User: Which surface of the target does this nanobody cover? The target is a DUF2795 domain-containing protein from Pararobbsia.

Target sequence: MSDHRDKRASRPAHSSASRGTRLPNPIEVQKALGGLAYPASKRALVECARARGAKHEIVSTLDQLPDGDYVGPAAISRAMGKLWH

Starting nanobody: DVQLVESGGGSVQAGGSLRLSCAASGKTFRIQAMGWFRQAPGKEREGVAAGMTGGGLTYYADSVKGRFTVSLDNAENTVYLQMNSLKPEDTALYYCAAADFPGFLTISREFYDYWGQGTQVTVSS

Folding the sequences together gives this model.
Amino acid sequence: MSDHRDKRASRPAHSSASRGTRLPNPIEVQKALGGLAYPASKRALVECARARGAKHEIVSTLDQLPDGDYVGPAAISRAMGKLWH
Amino acid sequence: DVQLVESGGGSVQAGGSLRLSCAASGKTFRIQAMGWFRQAPGKEREGVAAGMTGGGLTYYADSVKGRFTVSLDNAENTVYLQMNSLKPEDTALYYCAAADFPGFLTISREFYDYWGQGTQVTVSS
Repeated sequence: MSDHRDKRASRPAHSSASRGTRLPNPIEVQKALGGLAYPASKRALVECARARGAKHEIVSTLDQLPDGDYVGPAAISRAMGKLWH
Repeated sequence: DVQLVESGGGSVQAGGSLRLSCAASGKTFRIQAMGWFRQAPGKEREGVAAGMTGGGLTYYADSVKGRFTVSLDNAENTVYLQMNSLKPEDTALYYCAAADFPGFLTISREFYDYWGQGTQVTVSS
């Protein structure tokens, strides 16, 4: 069951007003994704974070990212910035 | 700023092939990815395939994997879509799109900043 767009850990980000209030600590995100090989799909981000024992809010935020291939950590940060503000 | 012009649409029988082209002009240095979207009557515009201008990375909708191939000619700022084994459900208006978003390849339309006017593909049974 690899394709379902499960929209949410707890709650989807608010539409245009959802930015900033849900963005996790960037250093904690970086730690959650340590050792990940790039490019990586959204699913790979979530699986890596889970395997490393990341907090639920970090896993939830990664799961809300759009589907696609992320070339590196900077792209993940940019996508979060675009979607959360 | 960036202009996109599609070509290559037309009518074909099921099982046939078509090749779409899209040339970008203007401030093409902004373009990080180019891709193809389509909209059938009564449906929302959906992503089909995309490629990064700076790498060999491509991304496809599940419905077209194995049948469609996206490729980019970076020197000409042109993206192509080779469509093989066409089916009636591939009938749609096909749009070229370009993204100014580094390091993330997607077919989610909200990441695409520049759009062409579309070229029609009709596949009859």

Advisor: It covers a loop running from target P66 to V71 and a neighboring helix bearing R78, A79, K82 and L83. The binder's CDR3 reaches both, while CDR2 meets the loop. Numbering is sequential along each chain, not by an antibody scheme. All structures and changes in binding here are predictions, not measurements.

User: What does S108N in CDR3 do?

Advisor: It gives a better predicted binder and becomes the current lead. Serine only grazes target P66, whereas the longer asparagine rests against it, probably filling a little space at the interface's edge.

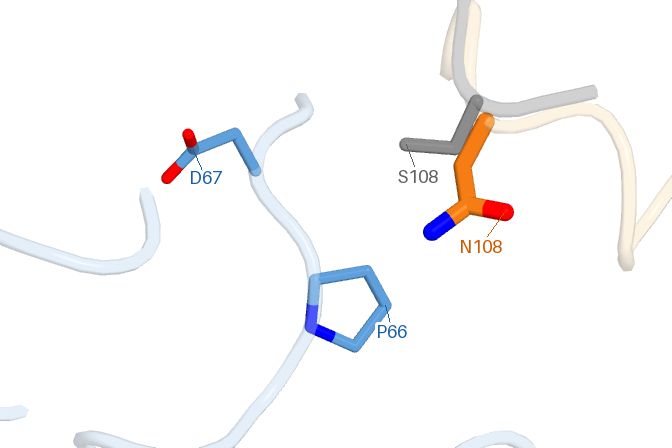
S108N is shown near target P66 and D67, with the old side chain gray, the new one orange and target residues blue. Only one of the repeated predictions is pictured each time, with dashes for its possible hydrogen bonds; a bond that most other predictions lack is treated as absent in the text.

User: And adding G103L/L105N/F111Y, all in CDR3?

Advisor: That design is far less likely to bind, by the model, which cannot place it reliably. In the current lead, binder G103 and L105 form backbone hydrogen bonds with target V71 and D69, and binder F111 lies against target P66 and the helix. Leucine at 103 might crowd the backbone pairing, but no edit is isolated.

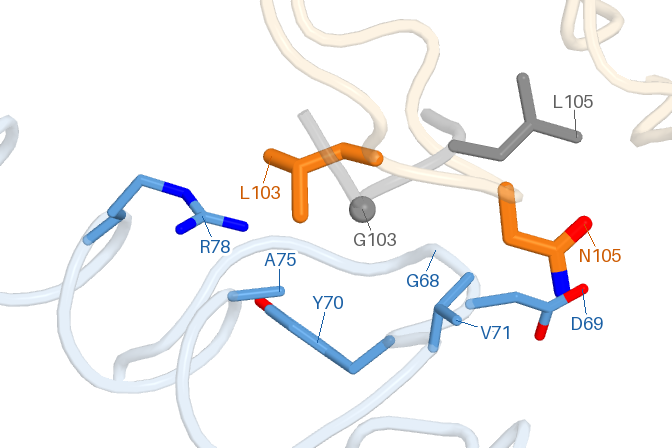
G103L and L105N are overlaid on the earlier pose beside target D69, V71 and R78.

User: What about L57V/Y59F in CDR2?

Advisor: This is expected to be a much weaker binder, with no dependable binding position. Binder L57 normally touches target P39, and Y59 covers target G68 and D69. Valine shortens the reach and phenylalanine drops a hydroxyl, so either could matter.

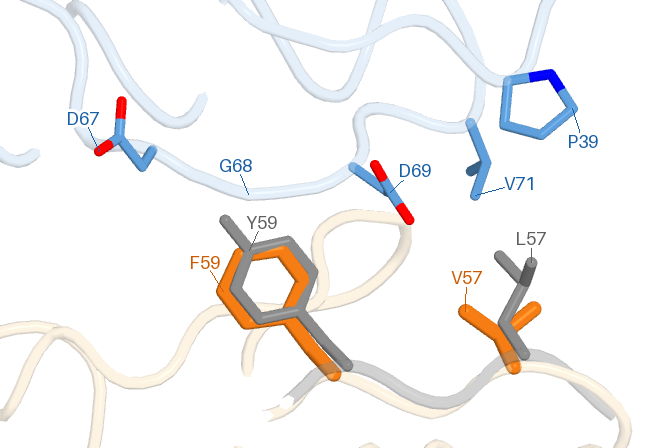
L57V and Y59F appear with target P39, G68 and D69.

User: How does P102E in CDR3 fare?

Advisor: It is a poorer predicted binder. The backbone still hydrogen-bonds to target R78, but the proline ring's contact with that arginine is gone. Despite its opposite charge, glutamate forms no salt bridge in exchange.

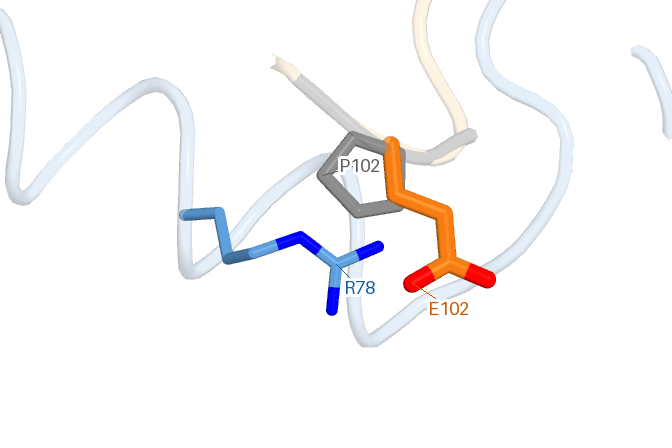
P102E is drawn beside target R78.

User: And P102V/G103T/L105F?

Advisor: The model finds it much less likely to bind, and its placement is uncertain. These positions supply backbone hydrogen bonds to target R78, V71 and D69. Valine and threonine branch close to the backbone and may distort this stretch, though phenylalanine's bulk could also contribute.

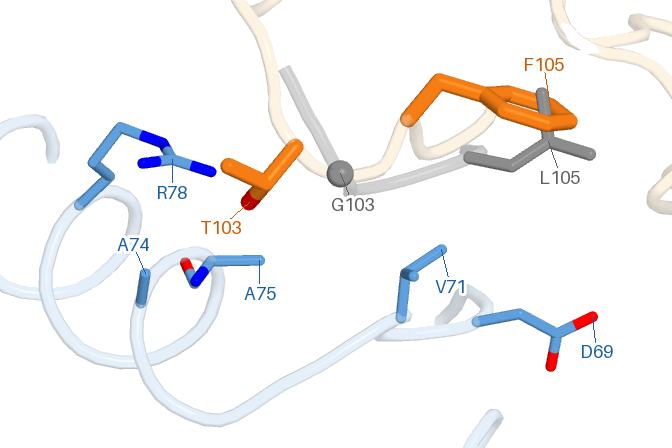
G103T and L105F are laid onto the earlier pose near target D69, V71 and R78.

User: What happens with Y59P/F104K?

Advisor: A far poorer predicted binder results, without a trustworthy docked structure. Both aromatic rings covering the target loop disappear, including that of binder F104, which spans target P66 through Y70. Proline may disrupt the binder's strand, and lysine is a flexible, charged substitute for a flat ring.

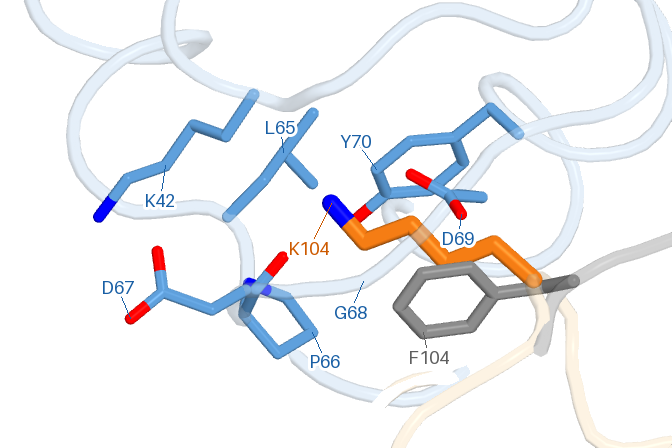
F104K is superimposed on the earlier pose along target P66 through Y70.

User: How about F104V/L105R/E110M in CDR3?

Advisor: It is expected to be a much weaker binder, and no clear arrangement emerges. Valine offers the target loop less surface, arginine adds charge where the binder pairs with target D69, and methionine replaces a residue whose backbone bonds to target K82. Their effects cannot be separated.

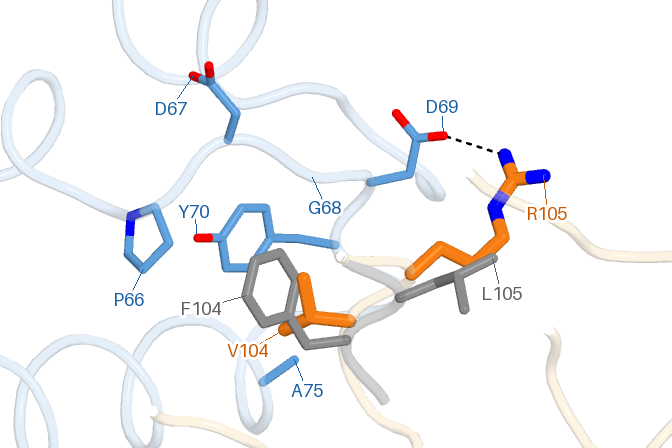
F104V and L105R are shown by the target loop from P66 to Y70.

User: What does G56P/F111W do?

Advisor: This design is more likely to bind, by the model, and both edits enter the current lead. Tryptophan meets the same target residues as phenylalanine, P66, A79, K82 and L83, and may cover this largely nonpolar patch more fully. Position 56 has no lasting target contact either way, but proline could stiffen CDR2, so the credit stays undivided.

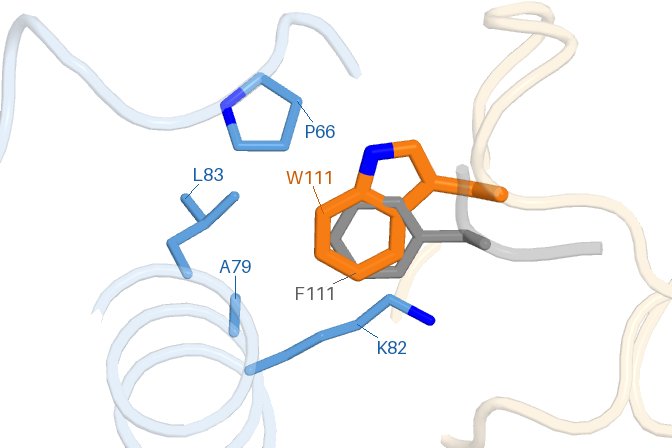
F111W is shown against target P66, A79, K82 and L83.

User: And M52L/L105I on that background?

Advisor: It is a far poorer predicted binder that the model cannot dock with confidence. In the current lead, binder M52 in CDR2 leans on target V71, and L105 pairs with target D69. Both swaps stay hydrophobic but alter branching, which suggests that shape matters at one or both sites.

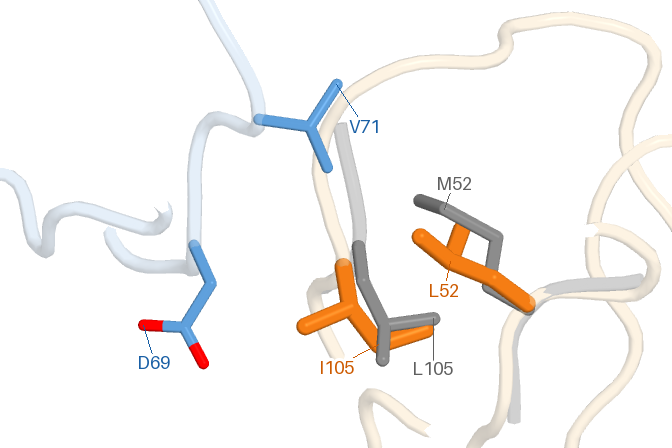
M52L and L105I are overlaid on the earlier pose by target D69 and V71.

User: What about N108D?

Advisor: Expect a much weaker binder. Both residues only brush target P66 in this comparison, so the contacts do not explain the drop. Unlike serine or asparagine, aspartate is negatively charged and may be repelled by the loop's acidic residues, such as target D67.

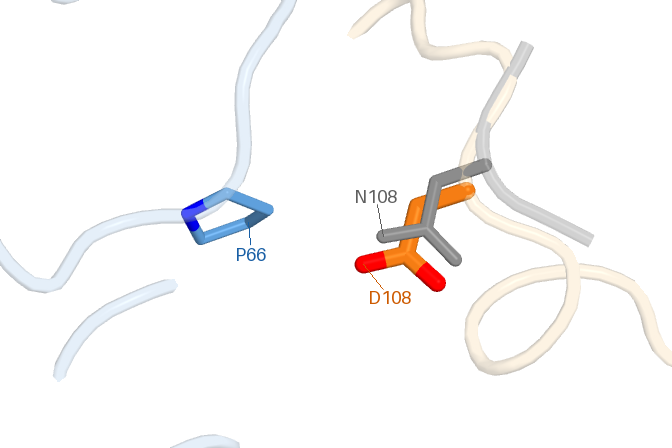
N108D appears next to target P66.

User: How does Y59M compare?

Advisor: By the model, it is less likely to bind. Methionine still reaches target G68 and D69, but a flexible chain probably covers this stretch less well than tyrosine's flat, hydroxyl-bearing ring.

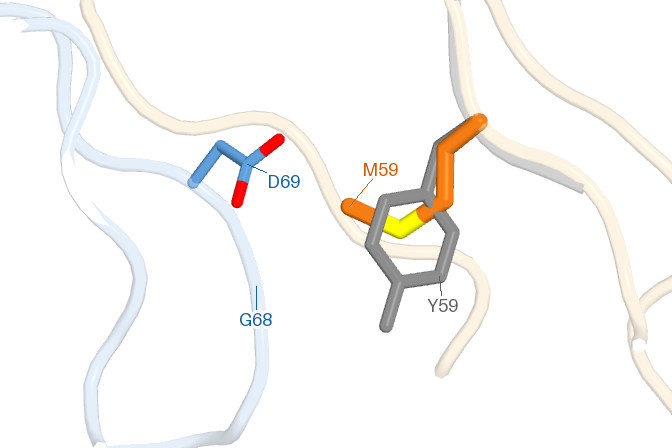
Y59M is shown by target G68 and D69, with the old binder laid onto the new pose.

User: And P102Q/F104V/W111E?

Advisor: That makes a far poorer predicted binder, with no settled position on the target. It removes the rings touching target R78, the loop and the patch around target L83. Glutamate seems ill suited to that nonpolar patch, although any of the edits may contribute.

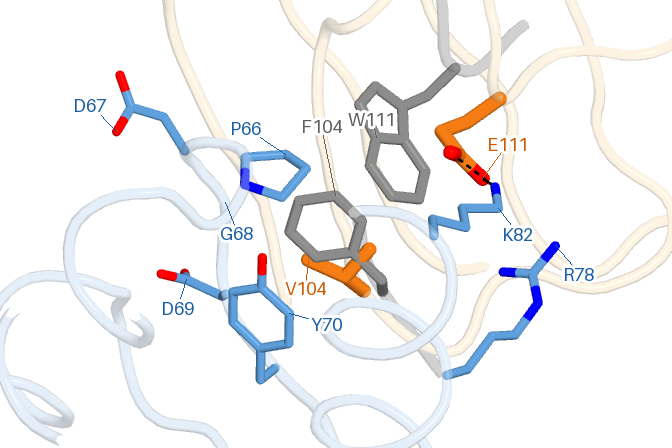
F104V and W111E are drawn with target P66 through Y70, R78 and K82.

User: What comes of Q32H/P102E/F104L?

Advisor: It is expected to be a stronger binder and becomes the current lead, keeping all three edits. Position 32 in CDR1 makes no consistent target contact before or after. Binder E102 retains only the backbone bond to target R78, and L104 touches target G68 and Y70, giving up P66, D67 and D69. The contacts do not explain the gain. Since P102E alone is unfavorable in the earlier lead, the benefit may come from the other edits or the combination.

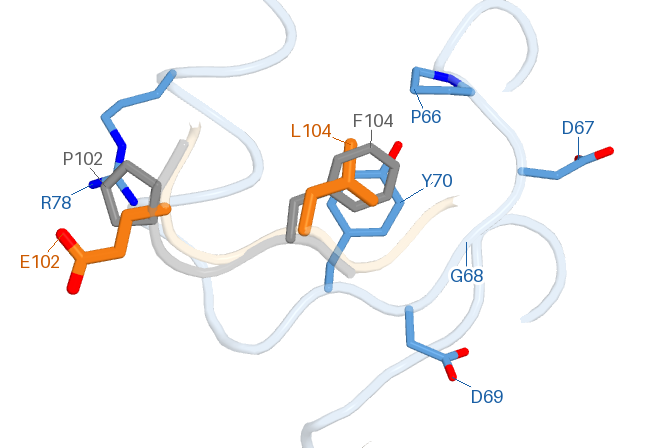
P102E and F104L are shown with target R78, G68 and Y70.

User: What about G103S?

Advisor: The model rates it far less likely to bind and finds no reliable fit. Glycine's backbone pairs with that of target V71. Even serine may be too large here, or unable to adopt glycine's backbone angles, which would also fit the designs carrying leucine or threonine.

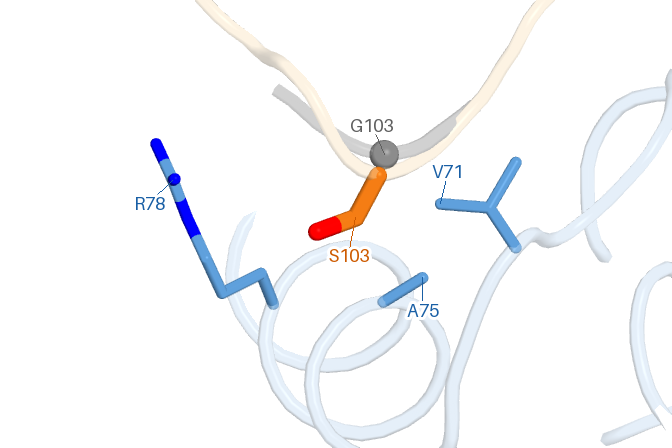
G103S is drawn near target V71, A75 and R78.

User: And A99S in CDR3?

Advisor: It is about as likely to bind, by the model, so the current lead keeps alanine. Neither residue holds a contact with the target, and the added hydroxyl appears to matter little.

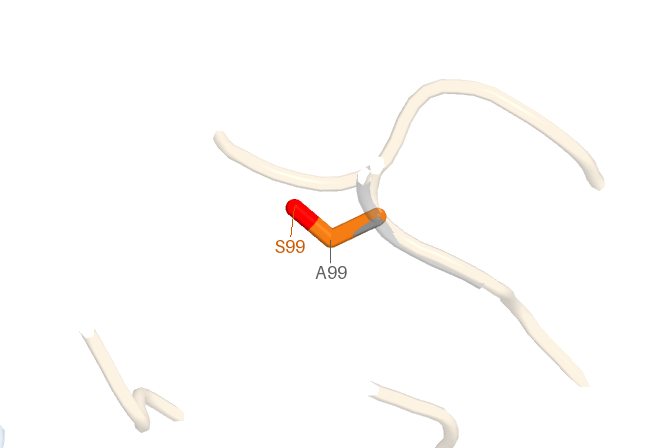
A99S is shown with no target residue close enough to draw.

User: How does E102Y/W111L do?

Advisor: It is a much poorer predicted binder. Tyrosine preserves the backbone bond to target R78. Leucine still touches target P66, K82 and L83 but misses A79, and binder L57 loses target P39. Thinner coverage of the helix is a plausible cause, though tyrosine may share responsibility.

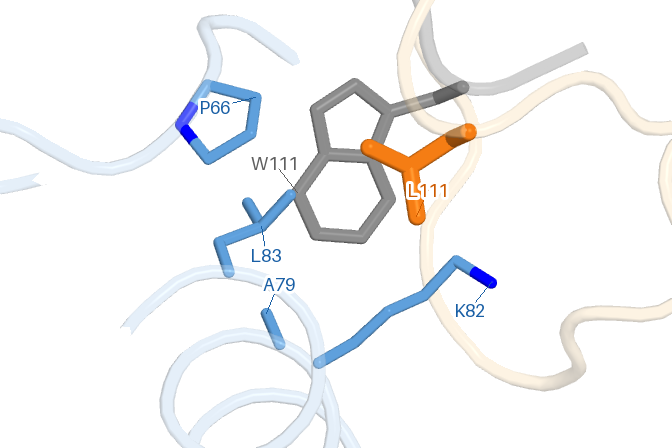
W111L appears against target P66, A79, K82 and L83.

User: And F101L/W111R?

Advisor: It is expected to be a far weaker binder, and its position cannot be pinned down. Binder F101 ordinarily lies across target R78, A79 and K82, with W111 covering the adjoining patch. Both aromatic rings leave the helix, and arginine brings positive charge toward target K82, which may compound the loss.

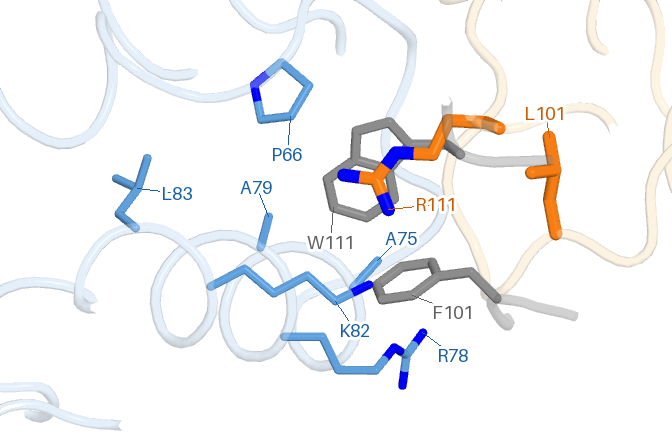
F101L and W111R are shown with target P66, R78, A79, K82 and L83.

User: Which design is best overall, and what does this target want?

Advisor: The best carries Q32H/G56P/P102E/F104L/N108/W111, where the last two come from S108N and F111W. It is a far better predicted binder than the start, with a confidently modelled interface.

Final nanobody: DVQLVESGGGSVQAGGSLRLSCAASGKTFRIHAMGWFRQAPGKEREGVAAGMTGGPLTYYADSVKGRFTVSLDNAENTVYLQMNSLKPEDTALYYCAAADFEGLLTINREWYDYWGQGTQVTVSS

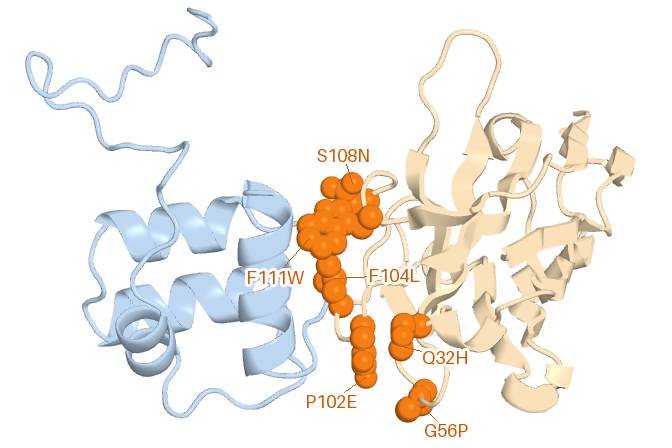
The final complex shows the target in pale blue and the binder in pale orange, with side chains that differ from the start as orange spheres.

The predictions favor a CDR3 that hydrogen-bonds to the target loop's backbone, with binder G103 meeting V71, L105 meeting D69 and T106 meeting D67. Glycine at 103 is the clearest preference. They also favor aromatic cover from binder F101 and W111 over the helix and target P66, a neutral asparagine at 108, and tyrosine at 59 over target G68 and D69. Binder M52, L57 and L105 are best retained, though they change only alongside other edits.

Position 104 accommodates phenylalanine or, in the final combination, leucine. Position 102 bonds to target R78 through its backbone, and glutamate there has no demonstrated advantage of its own.

The predictions argue against a side chain at 103, aspartate at 108 and methionine at 59. Less certainly, because the edits come in groups, they disfavor valine or lysine at 104 and smaller or charged residues at 111.